Side-chain swaps in a minibinder against a Flavobacterium muramidase

The binder covers a mostly helical surface of a Flavobacterium muramidase, where nonpolar side chains lie beside lysines and an arginine. All structures and outcomes described here are computed, not measured.

Target sequence: MKRFKIYFFIVTLLLISNANYATSVIPNNHFYIEQYKILAEKLSKEYKIPACIILGIAIVESASGTSKIARKLNNHFGFVGKNNVSWSRYKQYESIEDSYRDFCKKISQKAFYSKIKDSANYLEWIDKISKTGYSTAPKAWRKKITTTIVKHKLI

Starting binder, 64 residues: PPSAEEILADPENRAEFKELAKAIPPDGESQLQLFKVLYLDDDEEMSPEEDEEAKAFFAKLLAE

Computed backbone of the complex, before any changes:
């Protein structure tokens, strides 16, 4: 068995043995969605980007707000940029809302945006965003975002 | 590039595609778009003939 499969089994066993794995995932994602749904809907209307895209990417990139860059830098979208810390190259925001707004602003400035703005076709949005170099693993990223949107019924 | 039938011959891919297809419009073009988003690398393209073969395959697969 390859090292990847052994690593996967070890991670799964540790999560099960120390905590109810399903319980810790479910409460965090549910609370995150309820906390930021209205903000995502507001920005969706303002920037003509589907709310499910805004929320789905925020969930994945911030681990539903639990990542260190989300908690310490208010950065829910993983953009690099200016900060006051020595341990990260990720952009520091004054608020979580500012990181959401920066995401929408940056997406609205991409060449593809004028062609698909106001479209509800979230698969097209996922495809176009992935092709801007948002992730170094675009196929895996597209699958993760799509799965998150469907699993949590963000549509 | 592998065909849609070859990619979805993997039981994990097939189960994944079936589950995610429930959350999109049930037409061939939407199913094709889902397939391409999930399984094609950025430099992979399908011909119009491959598109039509894939849509016919999805119709059979999702009717099960």
């Amino acid at each position: 068995m390859k090292r990847f499969k052994i690593y996967f089994f070890i991670v799964t066993l540790l999560l099960i043995s120390n905590a109810n794995y399903a319980t810790s995932v479910i409460p965090n994602n549910h609370f995150y969605i309820e906390q930021y749904k209205i903000l995502a809907e507001k920005l969706s209307k303002e920037y003509k980007i589907p709310a499910c895209i805004i929320l789905g990417i925020a969930i994945v990139e911030s681990a539903s707000g639990t990542s260190k860059i989300a908690r310490k830098l208010n950065n829910h979208f993983g953009f690099v940029g200016k900060n006051n810390v020595s341990w990260s190259r990720y952009k520091q925001y004054e608020s979580i809302e500012d990181s959401y707004r920066d995401f929408c602003k940056k997406i609205s400035q991409k060449a593809f945006y004028s062609k698909i703005k106001d479209s509800a076709n979230y698969l097209e949005w996922i495809d176009k965003i992935s092709k801007t170099g948002y992730s170094t693993a675009p196929k895996a990223w597209r699958k993760k975002i799509t799965t998150t949107i469907v699993k949590h019924k963000l549509i | 590039p592998p065909s849609a039938e070859e990619i979805l011959a993997d039981p994990e891919n097939r189960a994944e595609f079936k589950e995610l297809a429930k959350a999109i419009p049930p037409d061939g073009e939407s199913q094709l778009q889902l397939f391409k988003v999930l399984y094609l690398d950025d430099d992979e393209e399908m011909s119009p003939e491959e598109d039509e073969e894939a849509k016919a395959f999805f119709a059979k697969l999702l009717a099960e």

Each trial swaps binder residues in the parent, the best design so far, and is compared with it.

Trial 1 swaps E to Q at position 16 and V to Y at position 37. E16 forms a salt bridge with target K143, and V37 rests against target L123 and R142. With both swaps in place, predicted binding falls sharply. No reliable complex emerges; the lost charge or the bulky ring could be responsible.

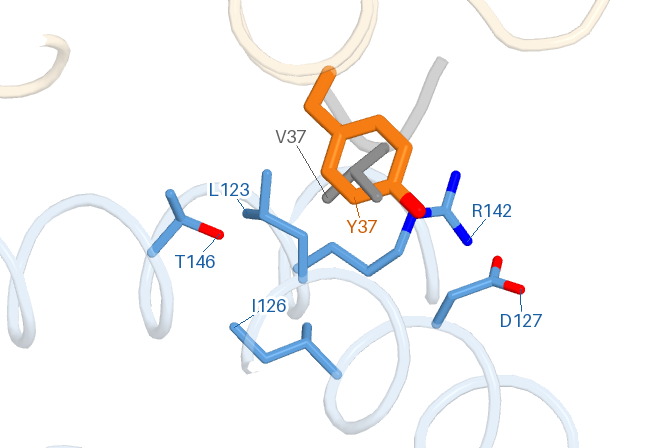
V to Y at position 37, with the old side chain gray, the new one orange, and target residues including L123 and R142 blue. These views use one predicted model apiece and draw its polar contacts as dashes; some don't hold up in repeat predictions, and the text doesn't count them.

Trial 2 swaps L to E at position 40 and D to W at position 42. Both loop residues hold target R142, L40 by a backbone hydrogen bond and D42 by a salt bridge. The variant shows a large loss of predicted affinity. Its placement is uncertain, perhaps because tryptophan cannot balance the arginine's charge.

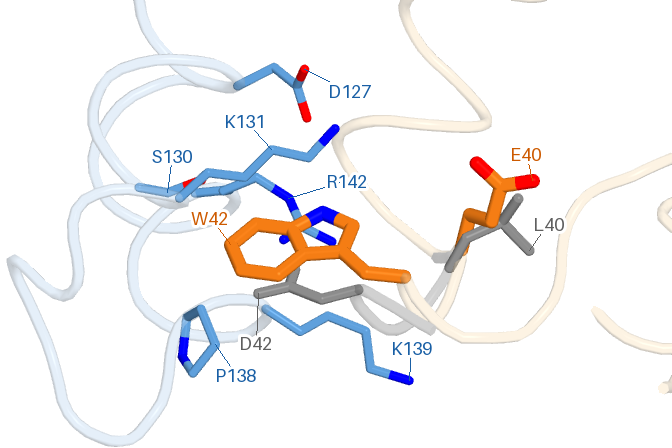
L to E at position 40 and D to W at position 42, near target K139 and R142.

Trial 3 swaps L to I at position 34 and Y to D at position 39, in helix 3. L34 contacts target L123, while Y39 grazes target K139 and K143. The binder is predicted to bind far less tightly. It finds no dependable position, possibly because both replacements suit a helix less well.

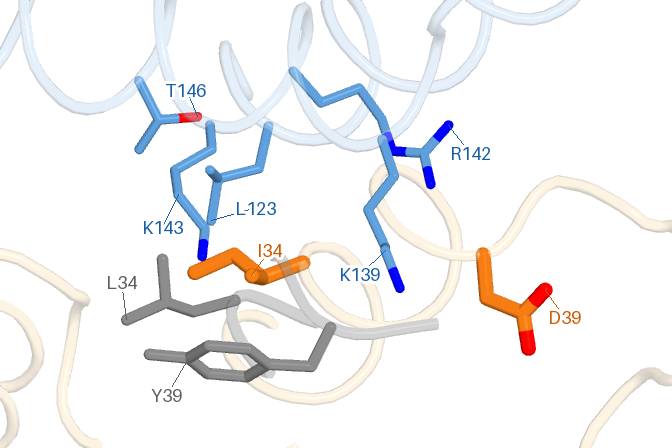
L to I at position 34 and Y to D at position 39, overlaid on the parent's pose near target L123, K139 and K143.

Trial 4 swaps Q to Y at position 33 and D to V at position 42. Q33 hydrogen-bonds to target N121, and D42 pairs with target R142. The swaps make predicted binding much weaker. The interface is unresolved, and losing either polar link could explain the result.

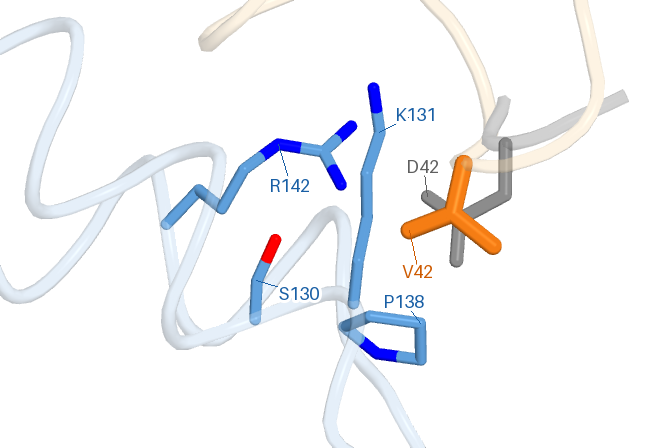
D to V at position 42, near target P138 and R142.

Trial 5 swaps E to S at position 16 and K to M at position 36. E16 pairs with target K143, whereas K36 only brushes target R142. The computed effect on binding is strongly unfavorable. No trustworthy pose results, which together with trial 1 suggests that the charge of E16 matters.

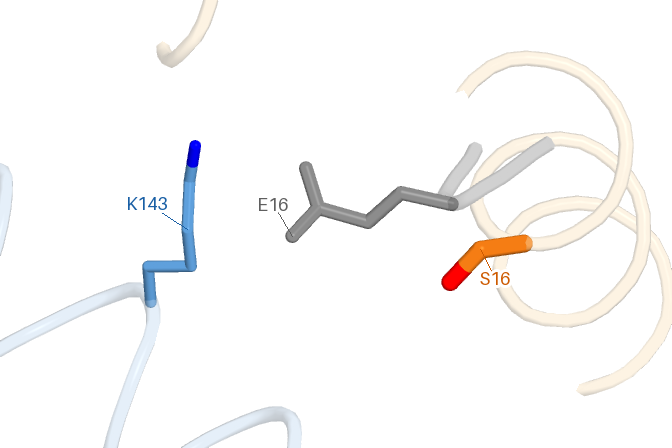
E to S at position 16, overlaid on the parent's pose beside target K143.

Trial 6 swaps D to E at position 51 and E to A at position 52, helix 4 sites without lasting target contact. With these in place, predicted binding rises, and the variant becomes the parent. Neither new residue engages the target, so contacts do not explain the gain; a steadier helix might.

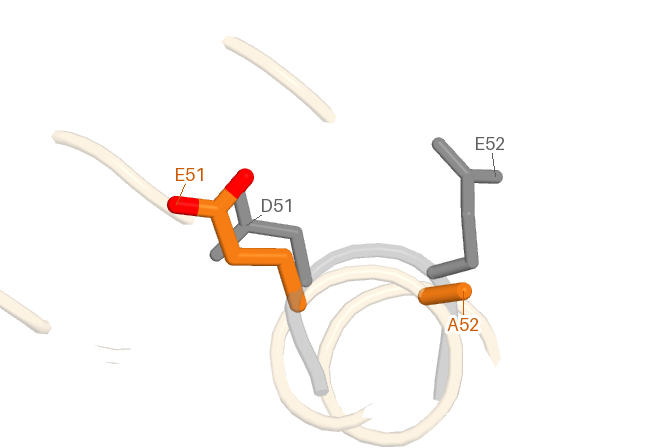
D to E at position 51 and E to A at position 52, with no target residue nearby.

Trial 7 swaps D to N at position 27 and Q to E at position 33. Loop residue D27 has no regular target partner, while Q33 meets target N121 and L123. The result is a large predicted affinity loss. The binder cannot be placed reliably, and repulsion between E33 and target E124 is one possible cause.

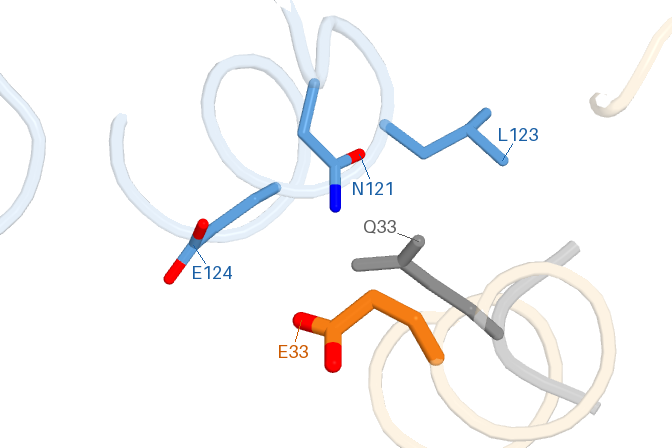
Q to E at position 33, overlaid on the parent's pose near target N121, L123 and E124.

Trial 8 swaps D to N at position 10 and A to G at position 23. D10 lies in a loop outside the interface; A23, in helix 2, touches target V150 and hydrogen-bonds through its backbone to target Y122. The binder is predicted to bind more tightly, and both swaps carry forward. G23 keeps the hydrogen bond but leaves V150, binder I24 gains contact with target L123, and binder D42 leaves target P138. The smaller residue may let the binder settle differently, though neither swap is tested alone.

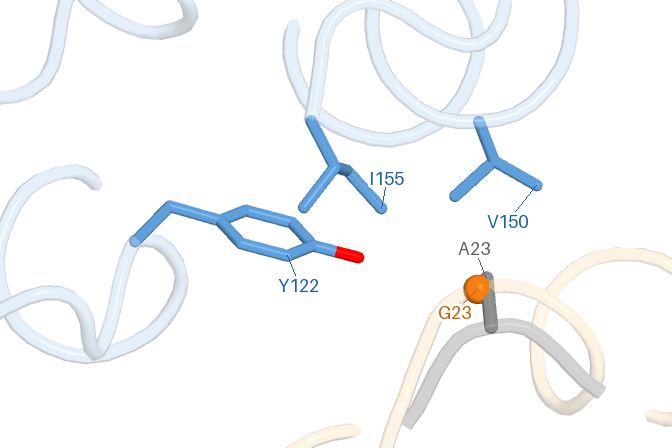
A to G at position 23, near target Y122 and V150.

Trial 9 swaps L to Y at position 34 and D to P at position 41. L34 lies against target L123, and loop residue D41 forms a salt bridge with target K139. Together they make modelled binding much weaker. No clear arrangement emerges; tyrosine may crowd the interface, while proline removes a charge and constrains the loop.

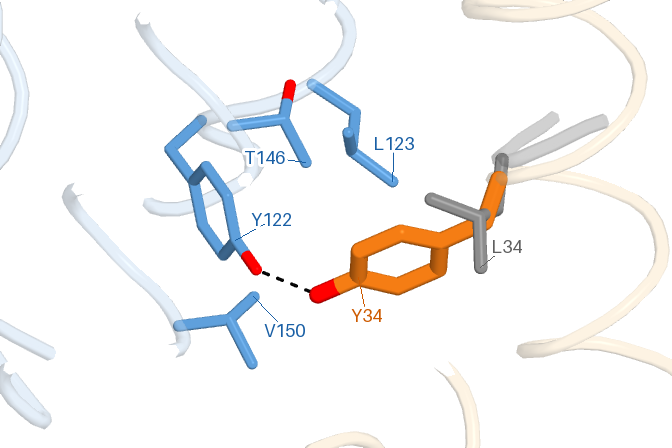
L to Y at position 34, near target Y122, L123 and T146.

Trial 10 swaps L to A at position 20 and V to L at position 37. L20 covers target T147 and V150, and V37 meets target L123 and R142. The predicted effect is highly unfavorable for binding. L37 additionally reaches target I126 and D127, and binder I24 reaches target Y122, but A20 hardly meets V150. Lost nonpolar packing at 20 or crowding at 37 may outweigh the additions.

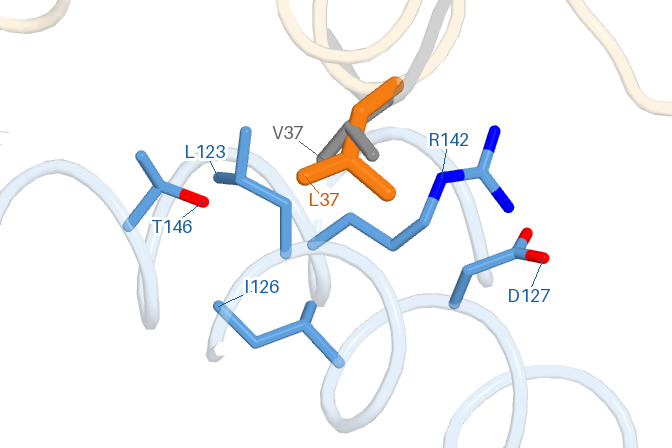
V to L at position 37, near target L123, I126, D127 and R142.

Trial 11 swaps I to M at position 24 and Q to H at position 33. Both original residues contact target L123, and Q33 also bonds to target N121. With these swaps, predicted binding drops steeply. Both replacements still touch L123, and H33 meets target E124, but the N121 hydrogen bond disappears, as does that between binder G23 and target Y122. Those losses plausibly explain the drop.

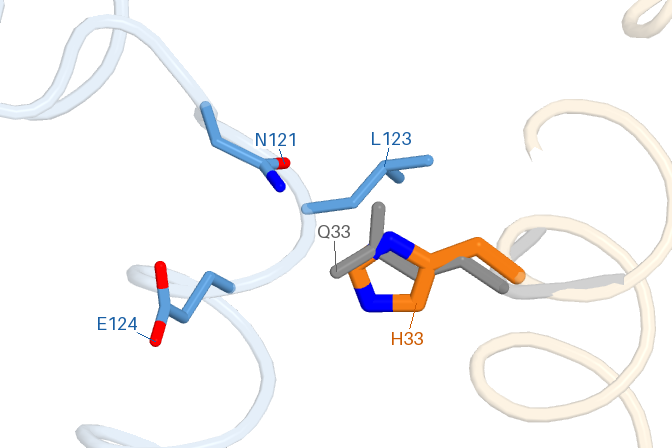
Q to H at position 33, near target N121, L123 and E124.

Trial 12 swaps G to W at position 23 and L to Q at position 38. The G23 backbone bonds to target Y122, and L38 sits against target K143 and T146. The variant suffers a large loss of computed affinity. Its pose is uncertain; tryptophan may not fit, and glutamine probably replaces nonpolar packing poorly.

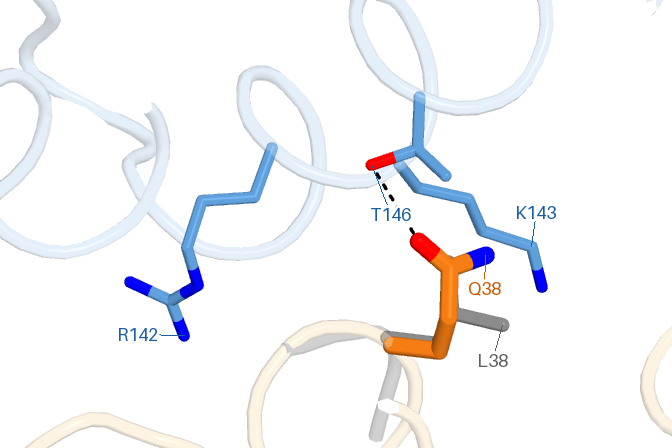
L to Q at position 38, near target K143 and T146.

Trial 13 swaps L to I at position 20 and Q to E at position 33. L20 touches target T147 and V150, and Q33 touches target N121 and L123. The binder is expected to bind much less tightly. I20 shifts to target T146, and binder G23 and I24 lose their target contacts. E33 keeps the glutamine's contacts but lies near negatively charged target E124, so repulsion and altered packing may both contribute.

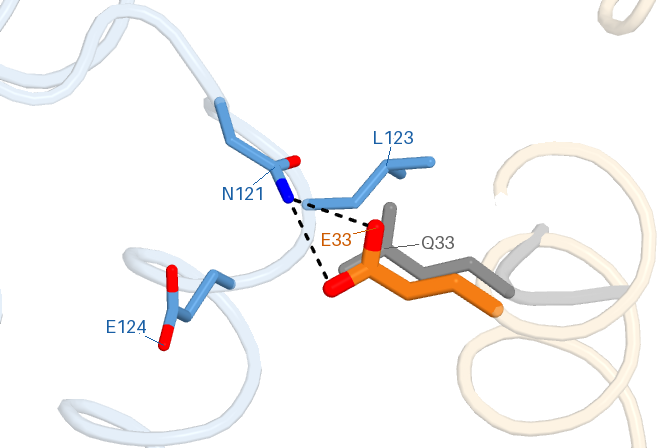
Q to E at position 33, near target N121, L123 and E124.

Trial 14 swaps V to W at position 37 and D to Q at position 42. V37 meets target L123 and R142; D42 touches target K131 and pairs with R142. The swaps make predicted binding far weaker. No convincing complex forms, possibly because of excess bulk at 37 or the missing charge at 42.

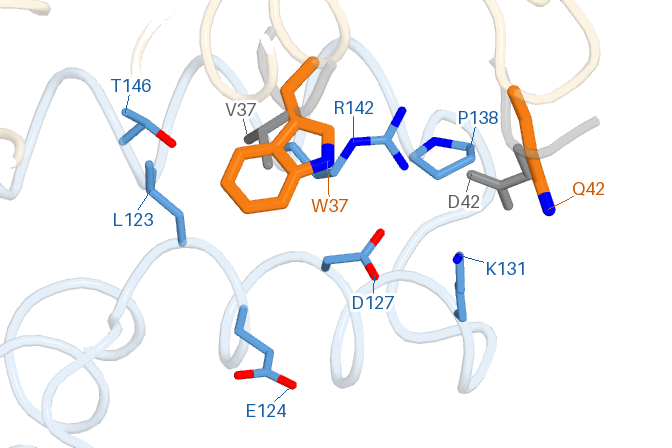
V to W at position 37 and D to Q at position 42, near target L123, K131 and R142.

Trial 15 swaps S to F at position 30 and L to F at position 38. S30 skims target L123, and L38 contacts target K143 and T146. The modelled effect on binding is strongly unfavorable. The new contacts cannot be assigned, but this face of helix 3 may lack room for the rings.

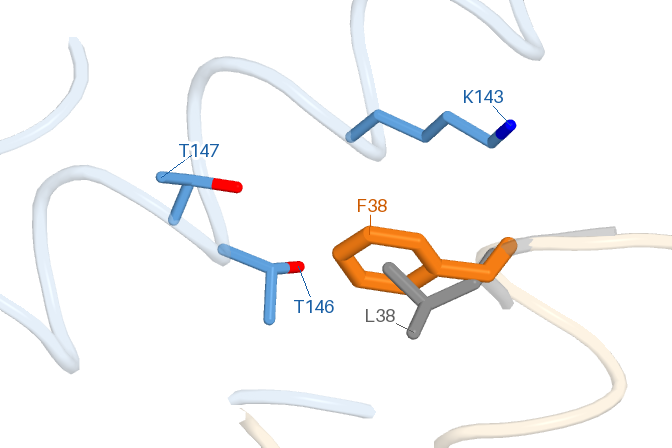
L to F at position 38, near target K143, T146 and T147.

Trial 16 swaps D to E at position 41 and D to W at position 42. These aspartates pair with target K139 and R142, respectively. With both replaced, predicted binding falls sharply. E41 keeps its salt bridge, while W42 lies against target S130, K131 and P138. The lost bridge to R142 is the likelier cause.

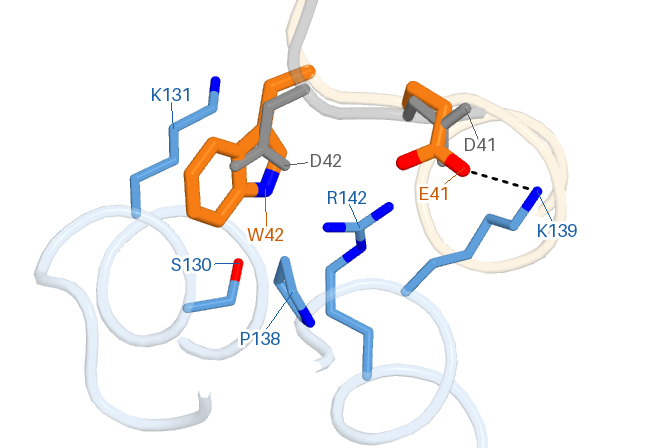
D to E at position 41 and D to W at position 42, near target K131, P138, K139 and R142.

Trial 17 swaps P to M at position 1 and I to T at position 24. P1 makes no persistent target contact, and loop residue I24 rests on target L123. The variant shows a predicted affinity gain and is kept. M1 stays off the interface and T24 only grazes target Y122 and L123, so the contacts leave the gain unexplained.

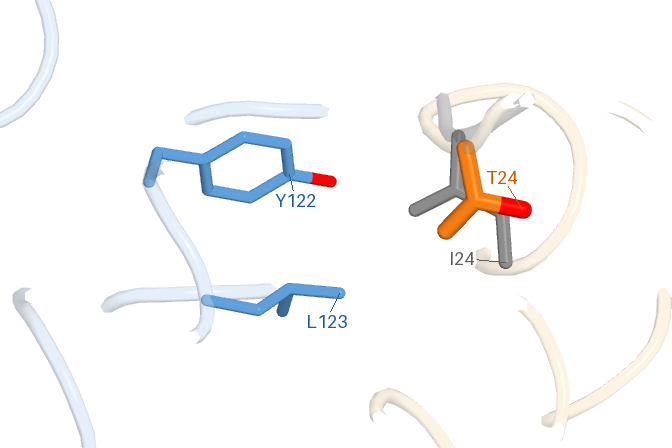
I to T at position 24, near target Y122 and L123.

The best design combines the swaps of trials 6, 8 and 17. Its interface is modelled with confidence, and its predicted binding is far better than that of the starting binder.

Final sequence: MPSAEEILANPENRAEFKELAKGTPPDGESQLQLFKVLYLDDDEEMSPEEEAEAKAFFAKLLAE

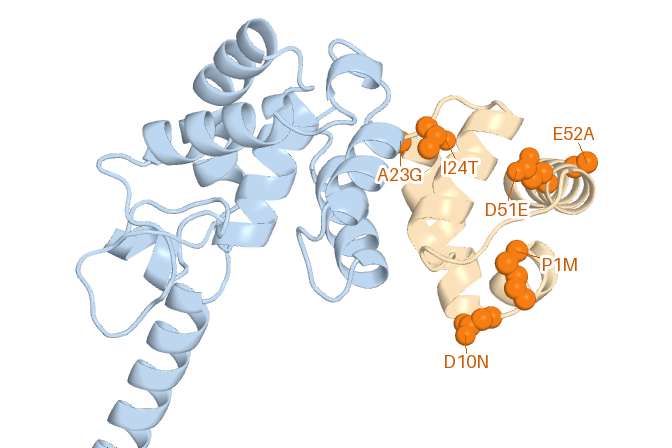
The final complex, with the target pale blue, the binder pale orange, and side chains that differ from the start as orange spheres.

The predictions favor a binder with acidic side chains around a compact nonpolar center. Binder E16, D41 and D42 pair with target K143, K139 and R142, respectively, and the backbones of V37 and L40 also hold R142. Aliphatic side chains supply the packing: binder L20 on target T147 and V150, L34 and V37 on target L123, and L38 on target K143 and T146. The neutral amide of binder Q33 and the backbone of G23 hydrogen-bond to target N121 and Y122, respectively.

The predictions disfavor removing those acids, putting aromatic rings in the center, shrinking or reshaping its leucines, and placing a negative charge beside target E124. Because the swaps come in pairs, each preference remains an inference. The predicted gains come from changes at the rim or away from the target, with the central contacts left intact.